Engineer: What is the target?

Analyst: A deazaflavin-dependent oxidoreductase of the nitroreductase family, from Chloroflexota, possibly just one domain of it. The site spans strands, loops and helices, and mixes aromatic and charged side chains.

Engineer: The target sequence is: MRPMSASDELFLYLTTTGRKSGAPHQIEIWFVQHGACYYVVAERREQADWVKNILHTPRVRFSVGIRADQTSALPLTEAQARPLPADDPLAVTICALMDAKYDWSDGLIVELRPLEG

Our starting design, a 65-residue minibinder, is: RRERYRERLERALREGGSEEDREFFREYFLEIMEQAARNGISSLSEDDRAFKRLFHQFLQNQDQD

Modelled complex:
């Protein structure tokens, strides 16, 4: 049976906690799924505000394919975000997936691991 | 139509874009990626490839806190 896959979606909506404001901030971003996790890439690496937010508050929320504020009933997935170390061999795999899906992979890879329910 | 998308996106990158601009670009990006899924990324025109790159920059620049 073919699964209905999150990988058919092109956008992930990541909500971080603003490190200055404490308020939720949502971005729309390209992503890939690998194993139990989701991966997003920051072209500006540690200069991206959403990366600074997750370094300060690694607990994040996300949804795939549907903006949470457009469908107020859609539950967000709680996750732990972590940047992959520069030498992590997983980065090669994620870059290949990003290249295949979007023809782009240059940036800091951030892993979103859904929290166990 | 293509020419309008590209010029509008380039302006949004320089000056910031509205949420209406974002929806406009997203719909075109979805059309491009549907073609790529059916026919391969190599099937995209040079203009569509350029739009894709510019739209990616737009997404990466949306981030403010």
């Amino acid at each position: 049976m073919r699964p209905m896959s999150a990988s058919d979606e092109l956008f992930l909506y990541l909500t971080t906690t603003g490190r200055k404001s404490g308020a939720p901030h949502q971005i729309e971003i390209w992503f890939v799924q690998h194993g139990a996790c989701y991966y997003v890439v920051a072209e500006r690496r540690e200069q991206a505000d959403w990366v600074k937010n997750i370094l300060h508050t690694p607990r994040v929320r996300f949804s795939v394919g549907i903006r949470a504020d457009q469908t107020s009933a859609l539950p967000l997935t709680e996750a732990q975000a972590r940047p992959l170390p520069a030498d992590d061999p997983l980065a090669v795999t994620i870059c290949a997936l990003m290249d295949a899906k979007y023809d782009w992979s240059d940036g800091l890879i951030v892993e979103l691991r859904p929290l166990e329910g | 139509r293509r020419e309008r998308y590209r010029e509008r996106l380039e302006r949004a990158l320089r000056e910031g874009g509205s949420e209406e601009d974002r929806e406009f670009f997203r719909e075109y990006f979805l059309e491009i990626m549907e073609q790529a899924a059916r026919n391969g990324i190599s099937s995209l025109s040079e203009d569509d490839r350029a739009f894709k790159r510019l739209f990616h920059q737009f997404l990466q620049n949306q981030d403010q806190d």

Analyst: All the structures and binding outcomes we discuss are computed, not measured. Each candidate is compared with the template, the best design so far, and mutations are always in the binder.

Engineer: What does Q62F do? Q62 rests against target I27 and hydrogen-bonds to the backbone of target E28.

Analyst: It is predicted to be harmless but no improvement, so the template stays. F62 finds no lasting contact, while binder Q57 picks up target E43. The glutamine's contacts seem dispensable.

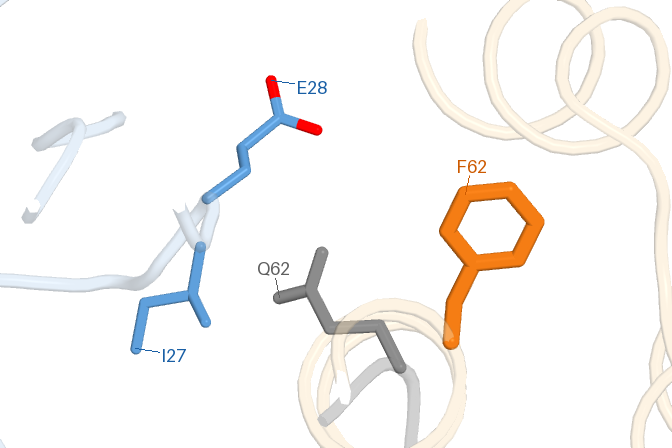
Q62F near target I27 and E28, with the old side chain gray, the new one orange and target residues blue. Dashes in these pictures mark polar contacts in a single prediction; the discussion ignores those that don't recur across predictions.

Engineer: And E19P+F29M+D63E+D65S? On the target, E19 pairs with R67, F29 touches L10, F11 and W30, D63 meets D49 and W50, and D65 engages R19, S21 and H25.

Analyst: The set is predicted to weaken binding and is dropped. No reliable bound arrangement emerges. Losing an aromatic ring and two salt bridges could matter, but no single mutation can be blamed.

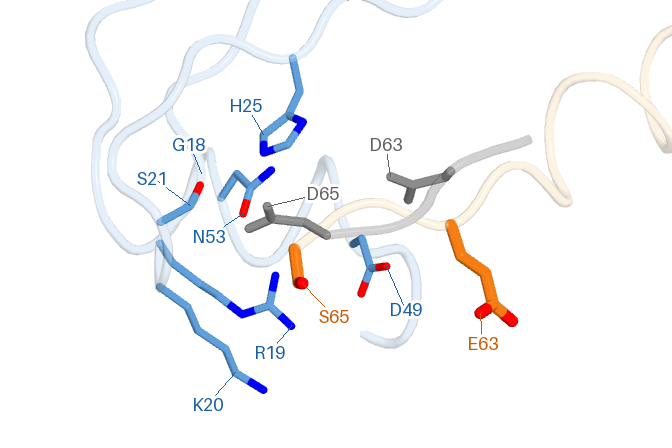
D65S and D63E with target R19, S21, H25 and D49.

Engineer: What about I41Y? This loop isoleucine touches only target D103.

Analyst: I41Y is predicted to strengthen binding and enters the template. Y41 lies against target Y102 and D103 and hydrogen-bonds to the backbone of target K101. Tyrosine probably suits this spot because it offers both a broad ring and a polar tip.

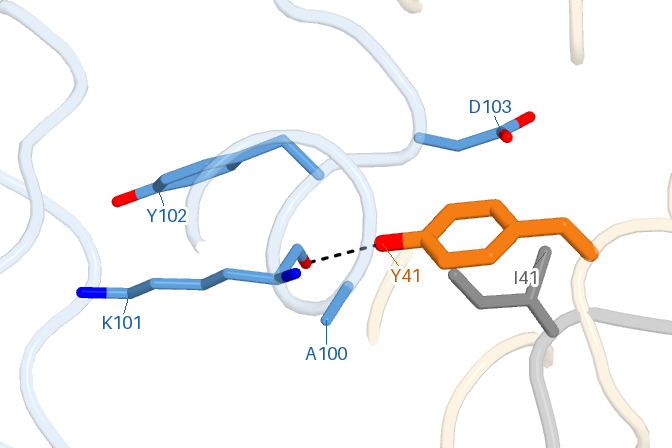
I41Y beside target A100, K101, Y102 and D103.

Engineer: Q60, in the third helix, touches target I29 and hydrogen-bonds to the target backbone at V41 and E43. How does Q60E fare?

Analyst: The prediction is a boost to binding, and we keep it. E60 nestles among target A42, E43, R44 and A48, hydrogen-bonding to W50 and to the backbone of E43 and R44. A carboxylate is a strong acceptor, so it likely suits a loop offering several hydrogen-bond donors.

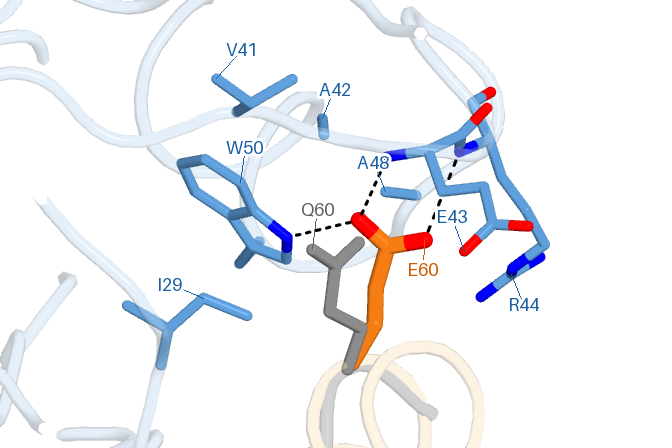
Q60E among target A42, E43, R44, A48 and W50.

Engineer: Take G17A+F55Y+Q57R. G17 has no regular partner, F55 leans on target F11, and Q57 hydrogen-bonds to target E43.

Analyst: Together they are predicted to be helpful, and all three are carried forward. A17 stays out of contact, Y55 keeps target F11, and R57 forms a salt bridge with target E43. That charge pair is a plausible cause, though it isn't tested alone.

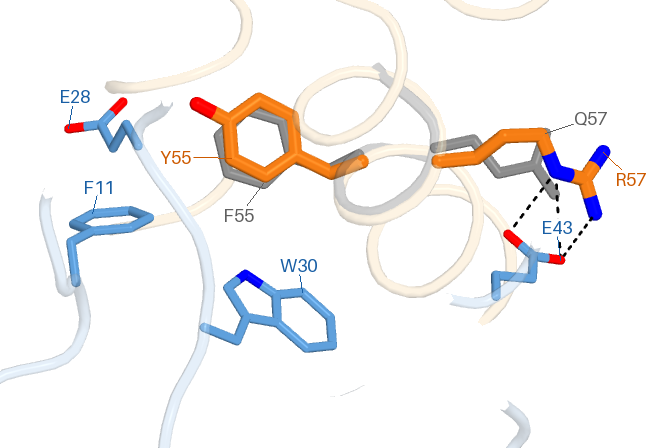
F55Y and Q57R with target F11, E28, W30 and E43.

Engineer: What happens with M33E? M33, in the second helix, sits against target L10 and Y102.

Analyst: It is predicted to diminish binding, so methionine stays. E33 still reaches target L10 but loses Y102. A charge is probably a poor fit between these largely nonpolar side chains.

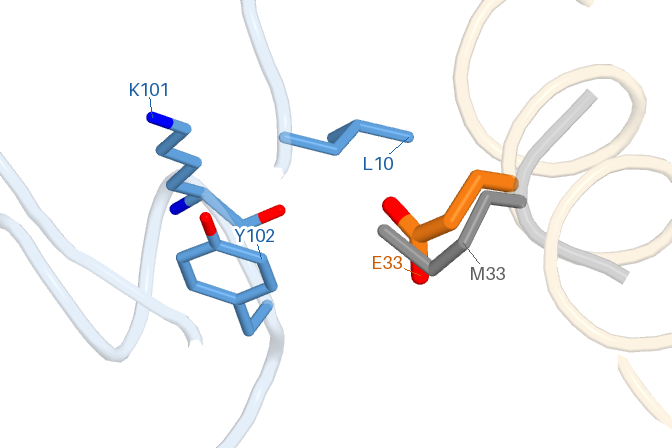
M33E near target L10, K101 and Y102.

Engineer: How about N39R+Y41L+D65Q? N39 has no stable contact, Y41 covers target K101 to D103, and D65 lies along target G18 to K20.

Analyst: This candidate is predicted to be very harmful and is set aside. R39 finds no partner, and Q65 makes a backbone hydrogen bond with target H25. L41 touches target A100 and D103 but loses K101 and Y102. Given the I41Y result, I suspect the missing tyrosine, though the other mutations may contribute.

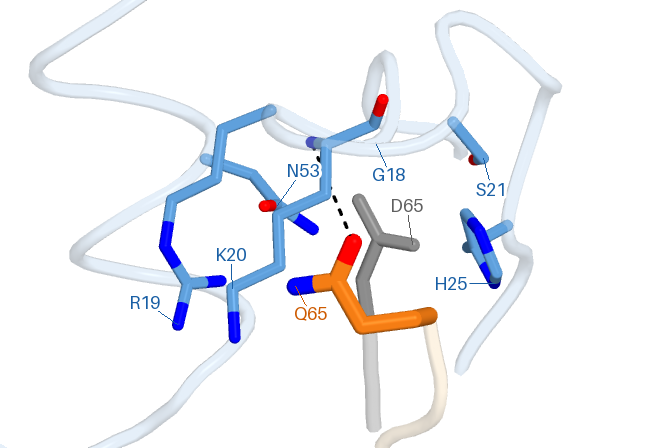
D65Q with target G18, R19, K20, S21 and H25.

Engineer: Consider E19P+E23W+Q64V+D65L. In this template E19 and E23 hold nothing on the target, Q64 grazes its H25 and D49, and D65 hydrogen-bonds to its backbone at R19 and K20.

Analyst: Binding is predicted to strengthen, making this the template. P19 and W23 make no steady contact. V64 touches target Q26 and R67 and pairs backbone to backbone with Q26, while L65 lies across target P24, H25 and Q26. The tail may gain by settling along this strand, as valine's strand preference would encourage, but the four mutations share the credit.

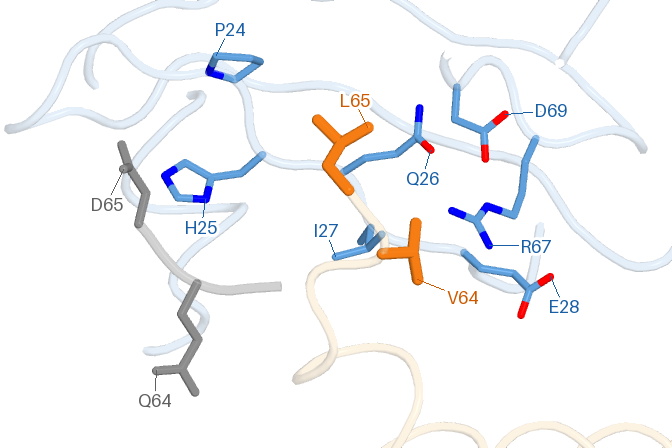
D65L and Q64V near target P24, H25, Q26 and R67, with the old binder overlaid on the new pose.

Engineer: What of E60I+Q62L+L65Y? E60 is bonded into the target loop around R44, Q62 brushes target Q26 and I27, and L65 covers target P24 to Q26.

Analyst: They are predicted to weaken binding sharply, so none is kept. On the target, I60 touches only I29, Y65 only H25, and L62 nothing consistently. Isoleucine's side chain cannot accept the glutamate's hydrogen bonds, which may explain much of the loss.

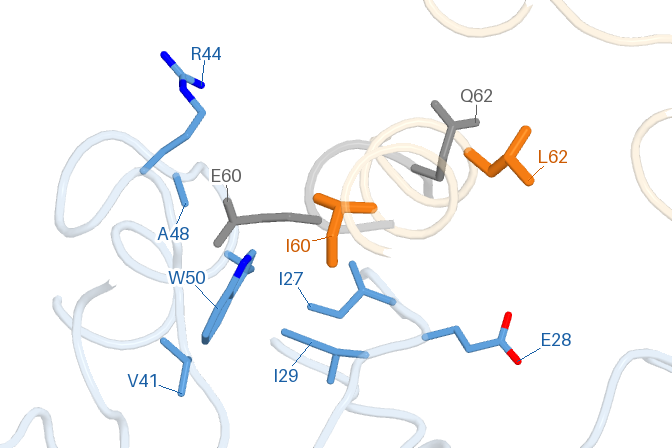
E60I and Q62L with target I27, I29, R44, A48 and W50.

Engineer: And E60S alone? The glutamate hydrogen-bonds to target W50 and to the target backbone at E43 and R44.

Analyst: That one mutation is predicted to diminish binding greatly, and E60 stays. S60 touches just target I29, and binder H56 loses its bond to the backbone of target V41. Serine is polar but short and neutral. Since glutamine also does less well, the position seems to need both reach and negative charge.

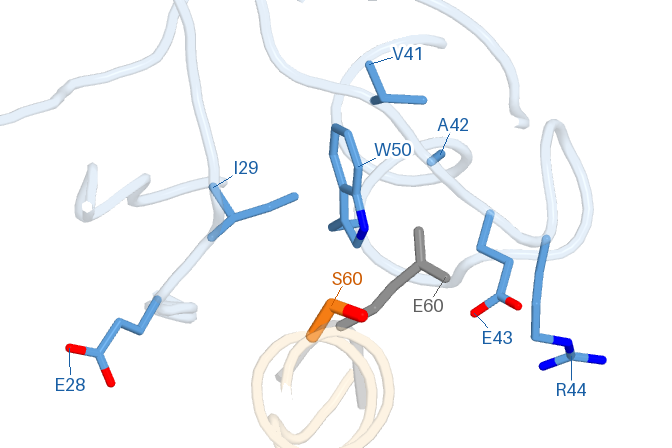
E60S with target I29, V41, E43, R44 and W50.

Engineer: What about F29Y+Y55F+L65F? F29 touches target F11 and W30, Y55 target F11, and L65 target P24 to Q26.

Analyst: The trio is predicted to be strongly harmful and is discarded. Y29 keeps both partners and adds a hydrogen bond to target W30, F55 keeps target F11, and F65 retains target P24 and Q26. Binder H56 and L59 slip off target I29, but the contacts don't really explain so large a drop.

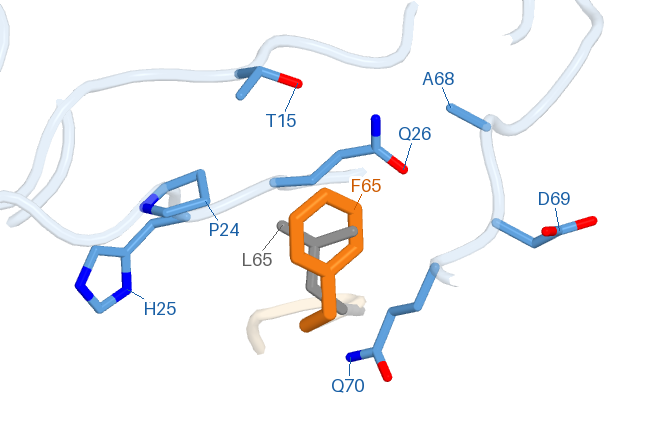
L65F beside target P24, H25 and Q26.

Engineer: Take R26I+Y41R+Y55D+L65F. R26 forms a salt bridge with target E28 and, like Y55, touches target F11. Y41 covers target K101 to D103, and L65 target P24 to Q26.

Analyst: The prediction is much weaker binding, with no dependable placement of the binder, so the template holds. Removing a salt bridge and two tyrosines may undo several attachments at once, but their shares can't be separated.

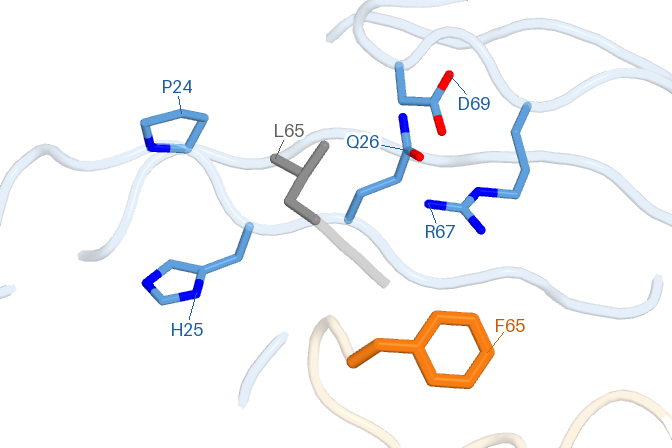
L65F near target P24, H25, Q26 and R67, with the candidate overlaid on the template's pose.

Engineer: How does R26Q+L30D+E60A do? R26 pairs with target E28, L30 skims target L10 and F11, and E60 sits in the target loop around R44.

Analyst: It is predicted to diminish binding severely and is not kept. The complex is too uncertain to read contacts from. Judging by E60S, losing the glutamate could be enough, and D30 may also put a charge beside a nonpolar patch.

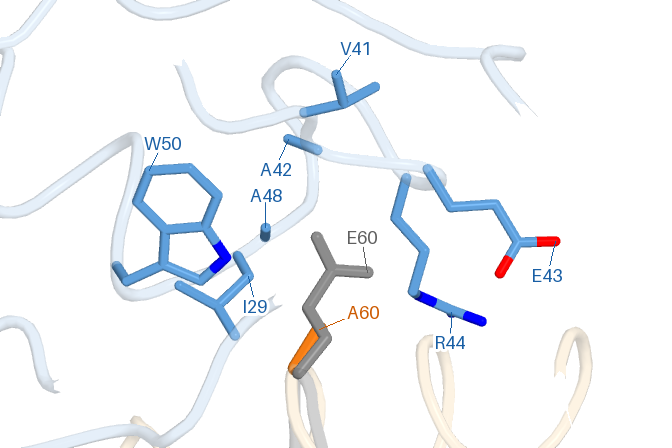
E60A with target A42, E43, R44, A48 and W50.

Engineer: And R26N+Y41Q+L59H? On the target, R26 contacts F11 and E28, Y41 contacts K101 to D103, and L59 contacts F11, E28 and I29.

Analyst: These are predicted to be highly harmful, and we leave them out. Again no trustworthy complex appears. Smaller or more polar replacements plausibly give up both packing and the salt bridge, though none is isolated.

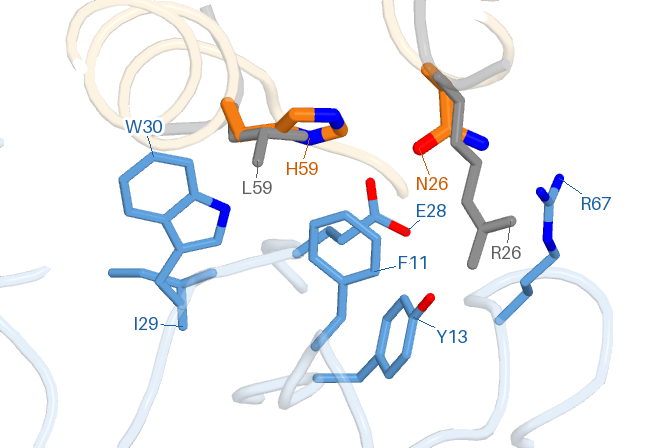
L59H and R26N near target F11, Y13, E28 and I29.

Engineer: What does E60R+N61I+L65R do? E60 bonds to target W50 and the nearby loop, N61 hydrogen-bonds to target R44, and L65 rests on target P24 to Q26.

Analyst: Binding is predicted to weaken a great deal, leaving the template unchanged. R60 only grazes target E28 and W50, while I61 and R65 have no lasting partners. Binder V64 also loses its backbone pairing with target Q26. Arginine donates hydrogen bonds, so it is probably mismatched with the donors that surround E60.

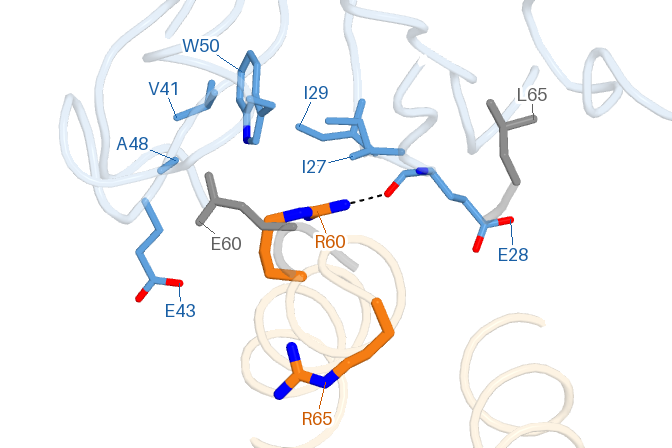
E60R and L65R with target E28, E43, A48 and W50.

Engineer: What about L30T+R57K+L65A? L30 lightly touches target L10 and F11, R57 pairs with target E43, and L65 covers target P24 to Q26.

Analyst: The combination is predicted to diminish binding heavily and is dropped. The binder shifts position. T30 touches target L10, K57 loses the salt bridge despite keeping the charge, and A65 moves to target K20, with a backbone bond to target H25. Losing the arginine's pairing and the leucine's bulk may loosen the fit, but the cause is unresolved.

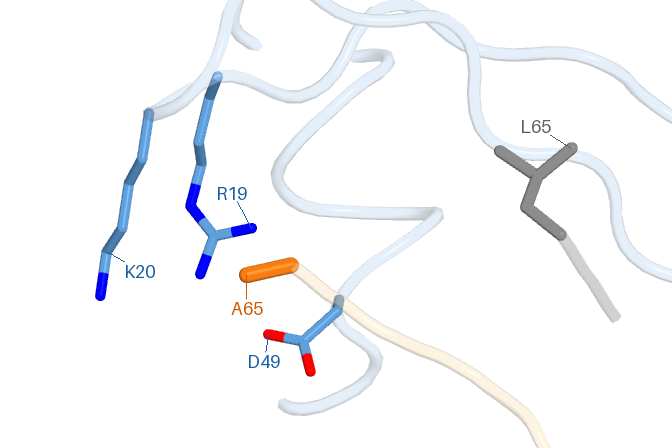
L65A near target R19, K20 and D49, with the old binder overlaid on the new pose.

Engineer: Which design comes out best overall?

Analyst: The template carrying G17A+E19P+E23W+I41Y+F55Y+Q57R+Q60E+Q64V+D65L. It is predicted to bind far more strongly than the start, with a confidently modelled interface. Its sequence is: RRERYRERLERALREGASPEDRWFFREYFLEIMEQAARNGYSSLSEDDRAFKRLYHRFLENQDVL

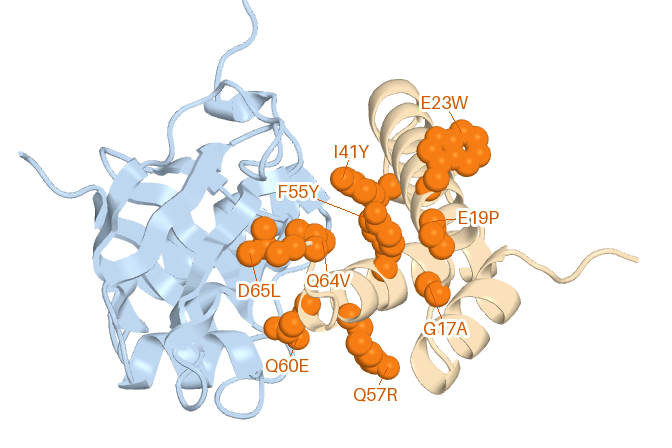
The whole final complex, with the target pale blue, the binder pale orange and side chains that differ from the start as orange spheres.

Engineer: So what does this target want from a binder?

Analyst: The predictions most clearly favor glutamate at binder position 60, accepting hydrogen bonds from target W50 and the loop at E43 and R44. They also favor tyrosine at 41, against target K101 to D103, and nonpolar methionine at 33, beside target L10 and Y102. Single mutations support each of these.

The remaining preferences rest on grouped mutations or contacts alone. Binder F29, Y55, H56 and L59 cover the target patch of F11, I29 and W30. Binder arginines at 26 and 57 pair with target E28 and E43, and a nonpolar V64 and L65 tail follows the target strand from P24 to Q26.

The predictions argue against short, nonpolar or positive side chains at binder position 60 and an acid at 33. Less certainly, they discourage replacing binder R26, Y41 or L65, and they give no reason to put an aromatic ring at 62.